Interviewer: The target is a Type III effector from Pseudomonadota: MSSSVETLLFALNLMPEVVAFEQVQAVIEEHYDYTPTRFTNGSGDDMVVNEAGTNEGSCKIFAFAKLHKLTDEQTLACFGHFFRDHVLSNPEGDDHANIRTFMRHSLADVHFDGDALKPKAG

The starting nanobody, numbered sequentially, is: EVQVVESGGGLVQPGGSLRLSCAASGFSSSFSYQAVGWYRQAPGNQHERVAIITNRGRTYYPDSVKGRFTISRDNAKNTGYLQMNSLKSEDTAVYYCATAIQRGGFIDAIYWGQGTQVTVSS

In silico complex, binder last:
């Protein structure tokens, strides 16, 4: 029987458009120990700096994406309705800065000061 | 036993049309709670997502098929469909249907069919 992490990764590969943000968060909470961690997203004048303890949904998603080497599409899919409904339907909006900046850059342009996620001891 | 079975493949000339069916059976939950995806794989390639329809009816297509392929569903018949128009030789592949069971917005499981061959040749 596949773990909930394996089910989520399989869904991200096959049907990223149906993955819920809330499921990603729940899977991360179930399987990882989270430590608030500073991270940056993007480069140059477009960069978003996220201090430790801020934008924790983005922090968890980007850390999860790096651990599992997700594609940029899969990483965006983890944001669920925030990406599909809020950002994509309002391309000129200024909300959800981490999603919008990520769309202009890539996972390679996300840098953490430390390990935001560590797998829970089995 | 849970089954997902594709049908409707065959040989067609360039510019022609085919309609693929994806019959789902044996699920404990209603088909109306499932998302349906169509995928294709040509020899030597990885699978390519070609259409998704959510349980609420929202659809997604990559640029390679947008405007030519239409995904739909008939919940009364537990069946998803892929209408493929203006077919090109590069559409030649084995087409697979997958269904994702969703509960409360969470994906519980994904099931594949065995595939149906589509050949576009003059």
């Amino acid at each position: 029987m596949s773990s909930s992490v394996e089910t989520l990764l399989f869904a991200l590969n096959l049907m990223p458009e149906v993955v819920a943000f809330e499921q990603v968060q729940a899977v991360i909470e179930e399987h990882y120990d989270y430590t608030p961690t500073r991270f940056t997203n993007g480069s140059g004048d477009d960069m978003v700096v996220n201090e430790a303890g801020t934008n924790e949904g983005s922090c968890k998603i980007f850390a999860f994406a790096k651990l599992h080497k997700l594609t940029d599409e899969q990483t965006l899919a983890c944001f669920g309705h925030f990406f599909r409904d809020h950002v994509l339907s309002n391309p000129e909006g200024d909300d959800h800065a981490n999603i919008r900046t990520f769309m202009r850059h890539s996972l390679a342009d996300v840098h953490f000061d430390g390990d935001a996620l560590k797998p829970k001891a089995g | 036993e849970v089954q997902v079975v594709e049908s409707g493949g065959g040989l067609v000339q360039p510019g022609g049309s085919l309609r693929l069916s994806c019959a789902a059976s044996g699920f404990s939950s209603s088909f109306s709670y499932q998302a349906v995806g169509w995928y294709r794989q040509a020899p030597g390639n990885q699978h390519e997502r070609v259409a998704i329809i959510t349980n609420r009816g929202r659809t997604y297509y990559p640029d390679s098929v947008k405007g030519r392929f239409t995904i739909s569903r008939d919940n009364a018949k537990n069946t998803g469909y892929l209408q493929m128009n203006s077919l090109k030789s590069e559409d030649t592949a084995v087409y697979y249907c997958a269904t994702a069971i969703q509960r409360g917005g969470f994906i519980d499981a994904i099931y594949w069919g065995q595939g149906t061959q589509v050949t576009v040749s003059s």

Designer: All structures and binding effects here are computed, and only experiments could confirm them.

Interviewer: The first mutant pairs Y60N in the binder's CDR2 with F106H in CDR3. Y60 rests on target E17 and R84, and F106 on target E22, Q23 and A26. What happens?

Designer: It ranks lower than the starting design, which stays the template. N60 keeps only E17, and H106 only Q23. The smaller side chains probably cover less surface, though either could be responsible.

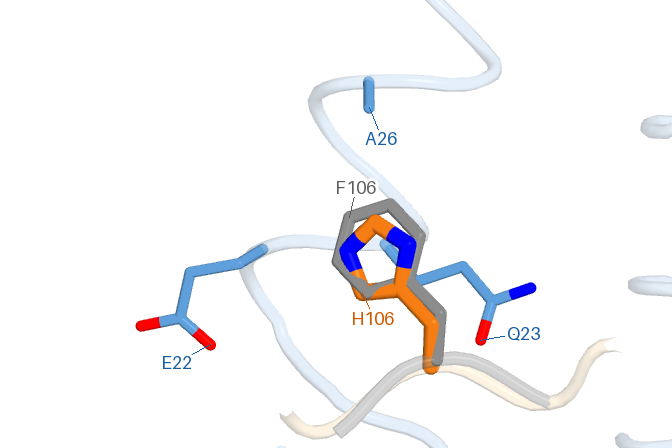
F106H beside target E22, Q23 and A26, with the old side chain gray, the new one orange and target residues blue. These views use one predicted model apiece and draw its polar contacts as dashes; the text counts only contacts that most of the models share.

Interviewer: What about G105T in CDR3? The glycine just grazes target A20 and Q23.

Designer: Predicted affinity increases, and this mutant becomes the template. Threonine keeps those light contacts and also brushes target V18 and E22. It may add a little surface, or restrain a loop that glycine leaves flexible.

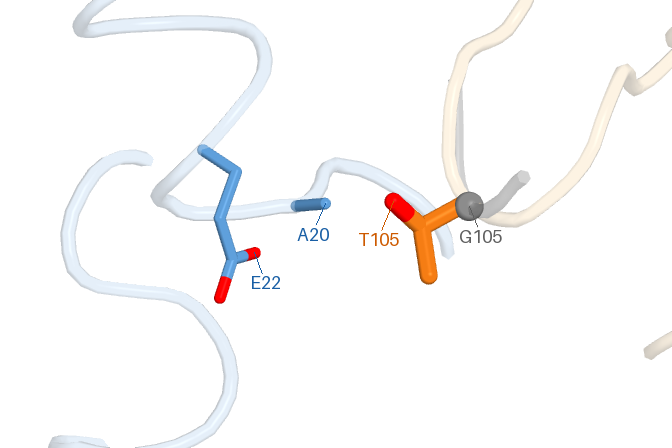
G105T with target A20 and E22.

Interviewer: Now N55D in CDR2 with Q102M in CDR3. N55 has no lasting contact with the target, and Q102 skims target V18.

Designer: The pair scores above the template, so both mutations are carried forward with T105. D55 still has no regular partner, M102 still skims V18, and binder A35 loses its packing against V18. These contacts don't explain the gain, and neither mutation can be credited alone.

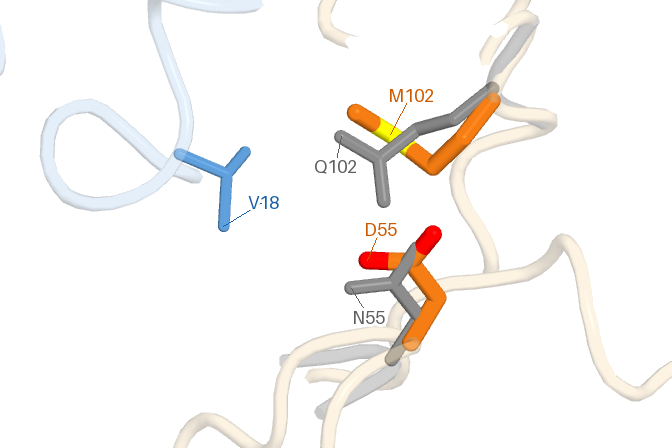
Q102M and N55D with target V18.

Interviewer: How does Y60S with F106M fare? In this template, Y60 leans on target E17, while F106 spans target E22, Q23 and A26.

Designer: It ranks far lower. S60 stays against E17 and hydrogen-bonds to it, but M106 retains only Q23. Elsewhere, binder M102 settles against target V18, and binder R58 comes near target R84, another positive charge. Lost aromatic packing, perhaps with that repulsion, seems to outweigh the new contacts.

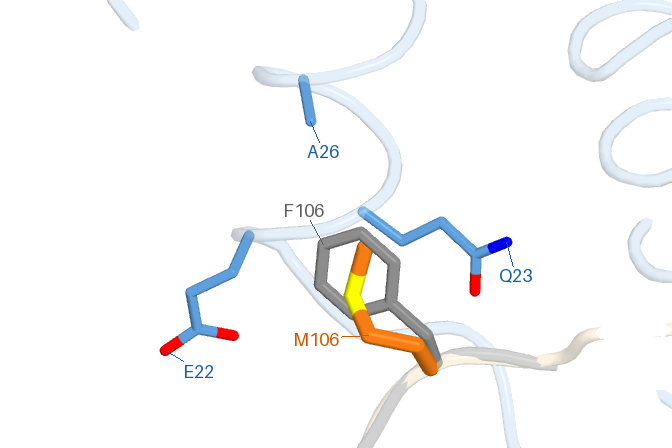
F106M with target E22, Q23 and A26.

Interviewer: Take S29T in CDR1 with T105G. S29 makes no consistent target contact, and T105 lightly touches target V18, A20, E22 and Q23.

Designer: Predicted affinity decreases. T29 finds no partner either, and G105 only grazes A20. Undoing the earlier gain from threonine is the likely cause, although S29T could contribute.

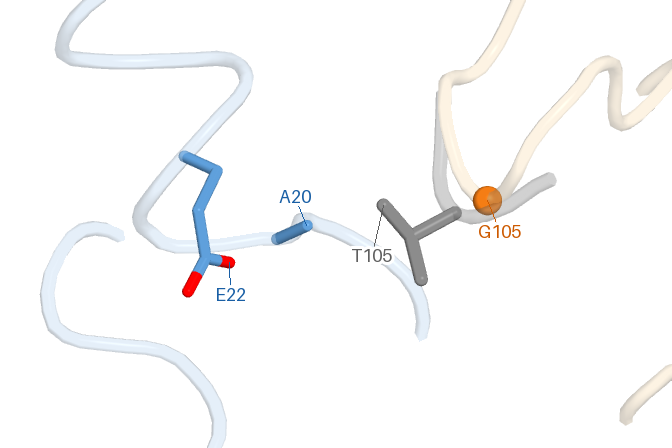
T105G with target A20 and E22.

Interviewer: And Y60H alone, replacing the tyrosine that lies against target E17?

Designer: That scores below the template. Histidine still meets E17, and binder R49 gains packing on target L14, so the contacts offer no clear explanation. Tyrosine's larger ring may simply fit this surface better.

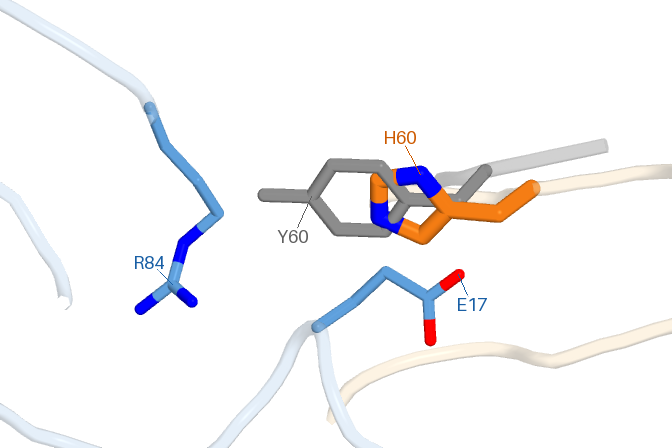
Y60H with target E17 and R84.

Interviewer: What does F106L do by itself? The phenylalanine covers target E22, Q23 and A26.

Designer: Predicted affinity decreases sharply. Leucine reaches only Q23, so being hydrophobic is apparently not enough. Those target residues span about a turn of helix, and a broad, flat ring can probably lie across them where a shorter, branched chain cannot.

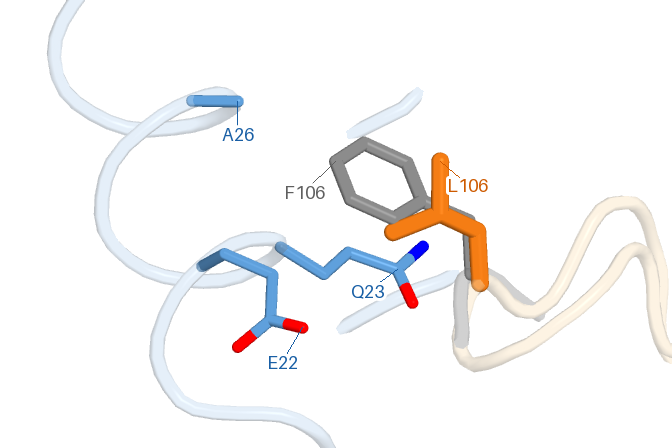
F106L with target E22, Q23 and A26.

Interviewer: Next is Y33D in CDR1, where the tyrosine has no stable contact with the target.

Designer: The ranking is essentially unchanged, and the template keeps Y33. D33 doesn't engage the target either, although binder A35 and M102 now rest on target V18. The position probably tolerates such different chemistry because it lies outside the interface.

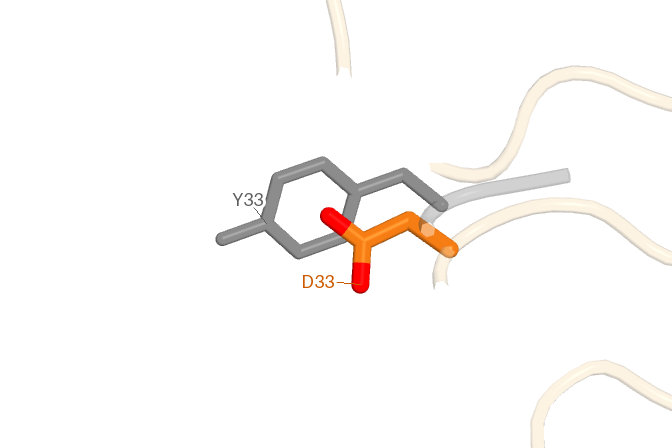
Y33D, with no target residue close enough to be drawn.

Interviewer: What about T105G alone? The threonine brushes target V18, A20, E22 and Q23.

Designer: It ranks lower. Glycine keeps just a faint touch on A20, while binder R49 loses its salt bridge to target E17 and gains packing on target L14. With no accompanying mutation, this supports the idea that threonine's light contacts or its restraint of the loop matter.

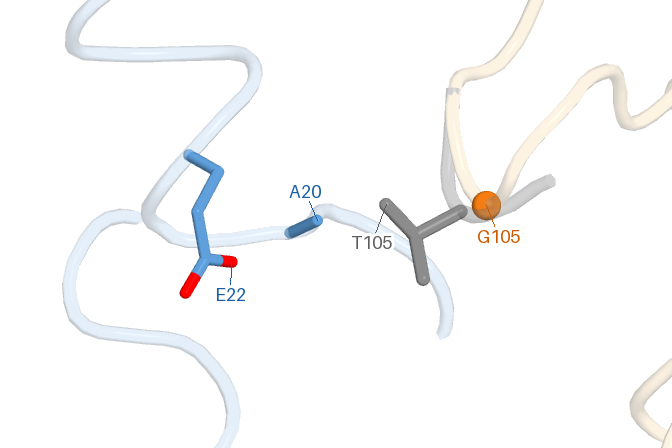
T105G beside target A20 and E22.

Interviewer: Suppose Y60L comes with D108G in CDR3. Y60 sits against target E17, and D108 only just reaches target T7.

Designer: This mutant scores far below the template. L60 and G108 keep those contacts, but the salt bridge between binder R58 and target D85 disappears. That loss, the missing ring or a looser CDR3 could each contribute, and the pair doesn't separate them.

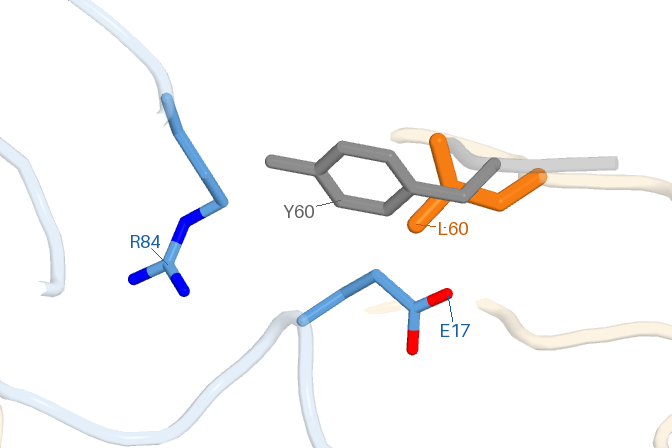
Y60L with target E17 and R84.

Interviewer: How about F106Q, putting an amide where the ring meets target E22, Q23 and A26?

Designer: There is a large decrease in predicted affinity. Glutamine holds on to Q23 alone, as histidine, methionine and leucine do. Polar and nonpolar replacements lose the same contacts, which points to phenylalanine's size and shape.

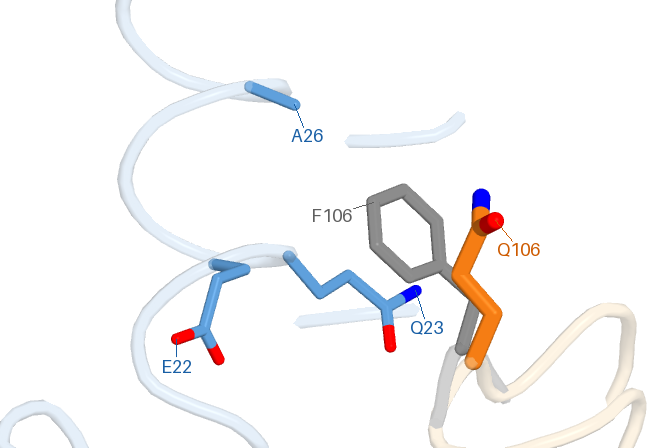
F106Q with target E22, Q23 and A26.

Interviewer: And Y60N combined with F106L? The tyrosine contacts target E17, and the phenylalanine target E22, Q23 and A26.

Designer: Together they rank much lower. N60 stays on E17, L106 keeps only Q23, and binder M102 gains packing against target V18. F106L is very costly alone, so it could account for much of this drop.

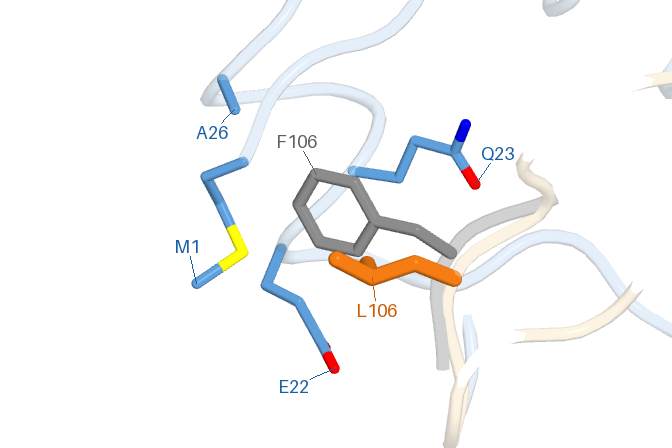
F106L with target M1, E22, Q23 and A26.

Interviewer: Consider I107V with A109G, both in CDR3. I107 nestles against target A11, V18 and V19, and its backbone hydrogen-bonds to target Q23. A109 grazes target T7.

Designer: It scores about level with the template, and neither mutation is kept. Valine loses V19 but preserves the other contacts, including the backbone bond. G109 still grazes T7, and binder M102 gains packing on V18. Valine's similar branched, hydrophobic shape seems sufficient here.

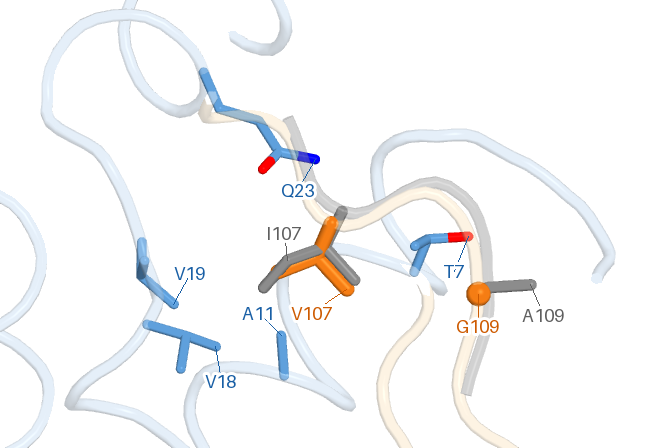
I107V and A109G with target T7, A11, V18, V19 and Q23.

Interviewer: What of T105I with I110L, also in CDR3? T105 skims target V18, A20, E22 and Q23, and I110 lies on target F10 and A11.

Designer: Predicted affinity hardly moves, so the template stands. I105 presses more firmly on A20 and E22, while L110 keeps F10 and A11 and adds target L14. Extra contact need not improve a design, though the two mutations might also offset each other.

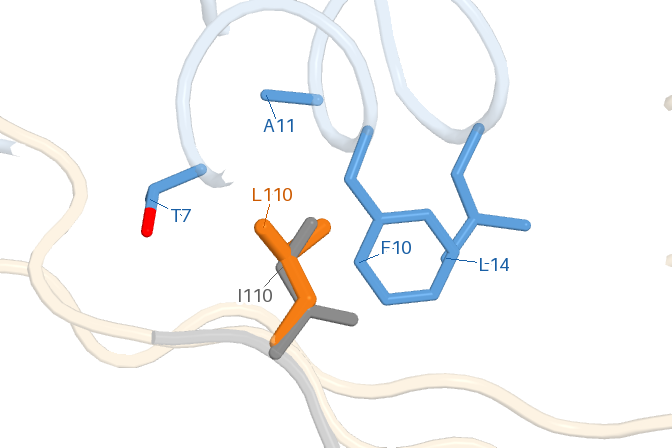
I110L with target T7, F10, A11 and L14.

Interviewer: And S28T in CDR1 with T105G? S28 has no regular target partner, and T105 has its light contacts with target V18, A20, E22 and Q23.

Designer: The mutant ranks lower. T28 doesn't engage the target, and G105 merely brushes A20. This matches T105G alone, so the glycine is the probable cause.

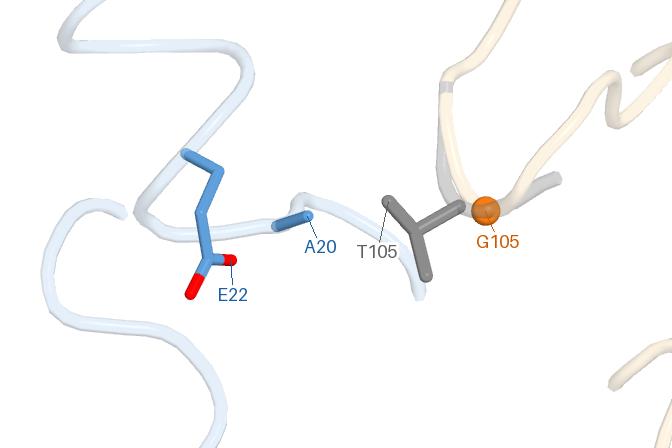
T105G near target A20 and E22.

Interviewer: Which design comes out best overall?

Designer: The template carrying N55D, Q102M and G105T. It ranks far higher than the starting design, and its interface is predicted with moderate confidence. Its sequence is: EVQVVESGGGLVQPGGSLRLSCAASGFSSSFSYQAVGWYRQAPGNQHERVAIITDRGRTYYPDSVKGRFTISRDNAKNTGYLQMNSLKSEDTAVYYCATAIMRGTFIDAIYWGQGTQVTVSS

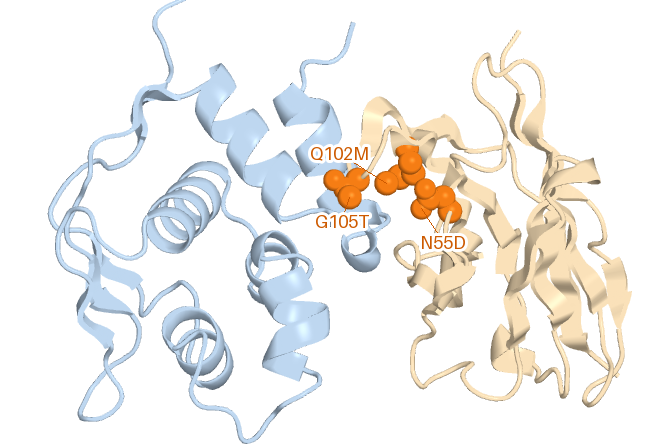
The whole final complex, with the target pale blue, the binder pale orange and the side chains changed by N55D, Q102M and G105T as orange spheres.

Interviewer: So what does this target want from a binder?

Designer: The predictions favor hydrophobic packing supported by salt bridges. In CDR3, they most clearly favor phenylalanine at 106, across target E22, Q23 and A26. Beside it, threonine at 105 is preferred to glycine. Branched hydrophobic side chains suit binder 107, against target A11 and V18, and binder 110, against target F10 and A11. I105, V107 and L110 are tolerated in the pairs tried. In CDR2, tyrosine is favored at 60, against target E17. Binder D55 and M102 help as a pair, for unclear reasons.

Other modelled contacts go untested by mutation. Framework Y39 and W112 lie against target L14, with Y39 hydrogen-bonding to its backbone. Binder I52 and A100 meet target M15, and binder T54 meets target V18. Binder R49 forms salt bridges with target E17 and E73, as binder R58 does with target D85.

The changes to avoid, according to the predictions, are glycine at binder 105, smaller replacements for Y60 and, above all, giving up the phenyl ring of F106.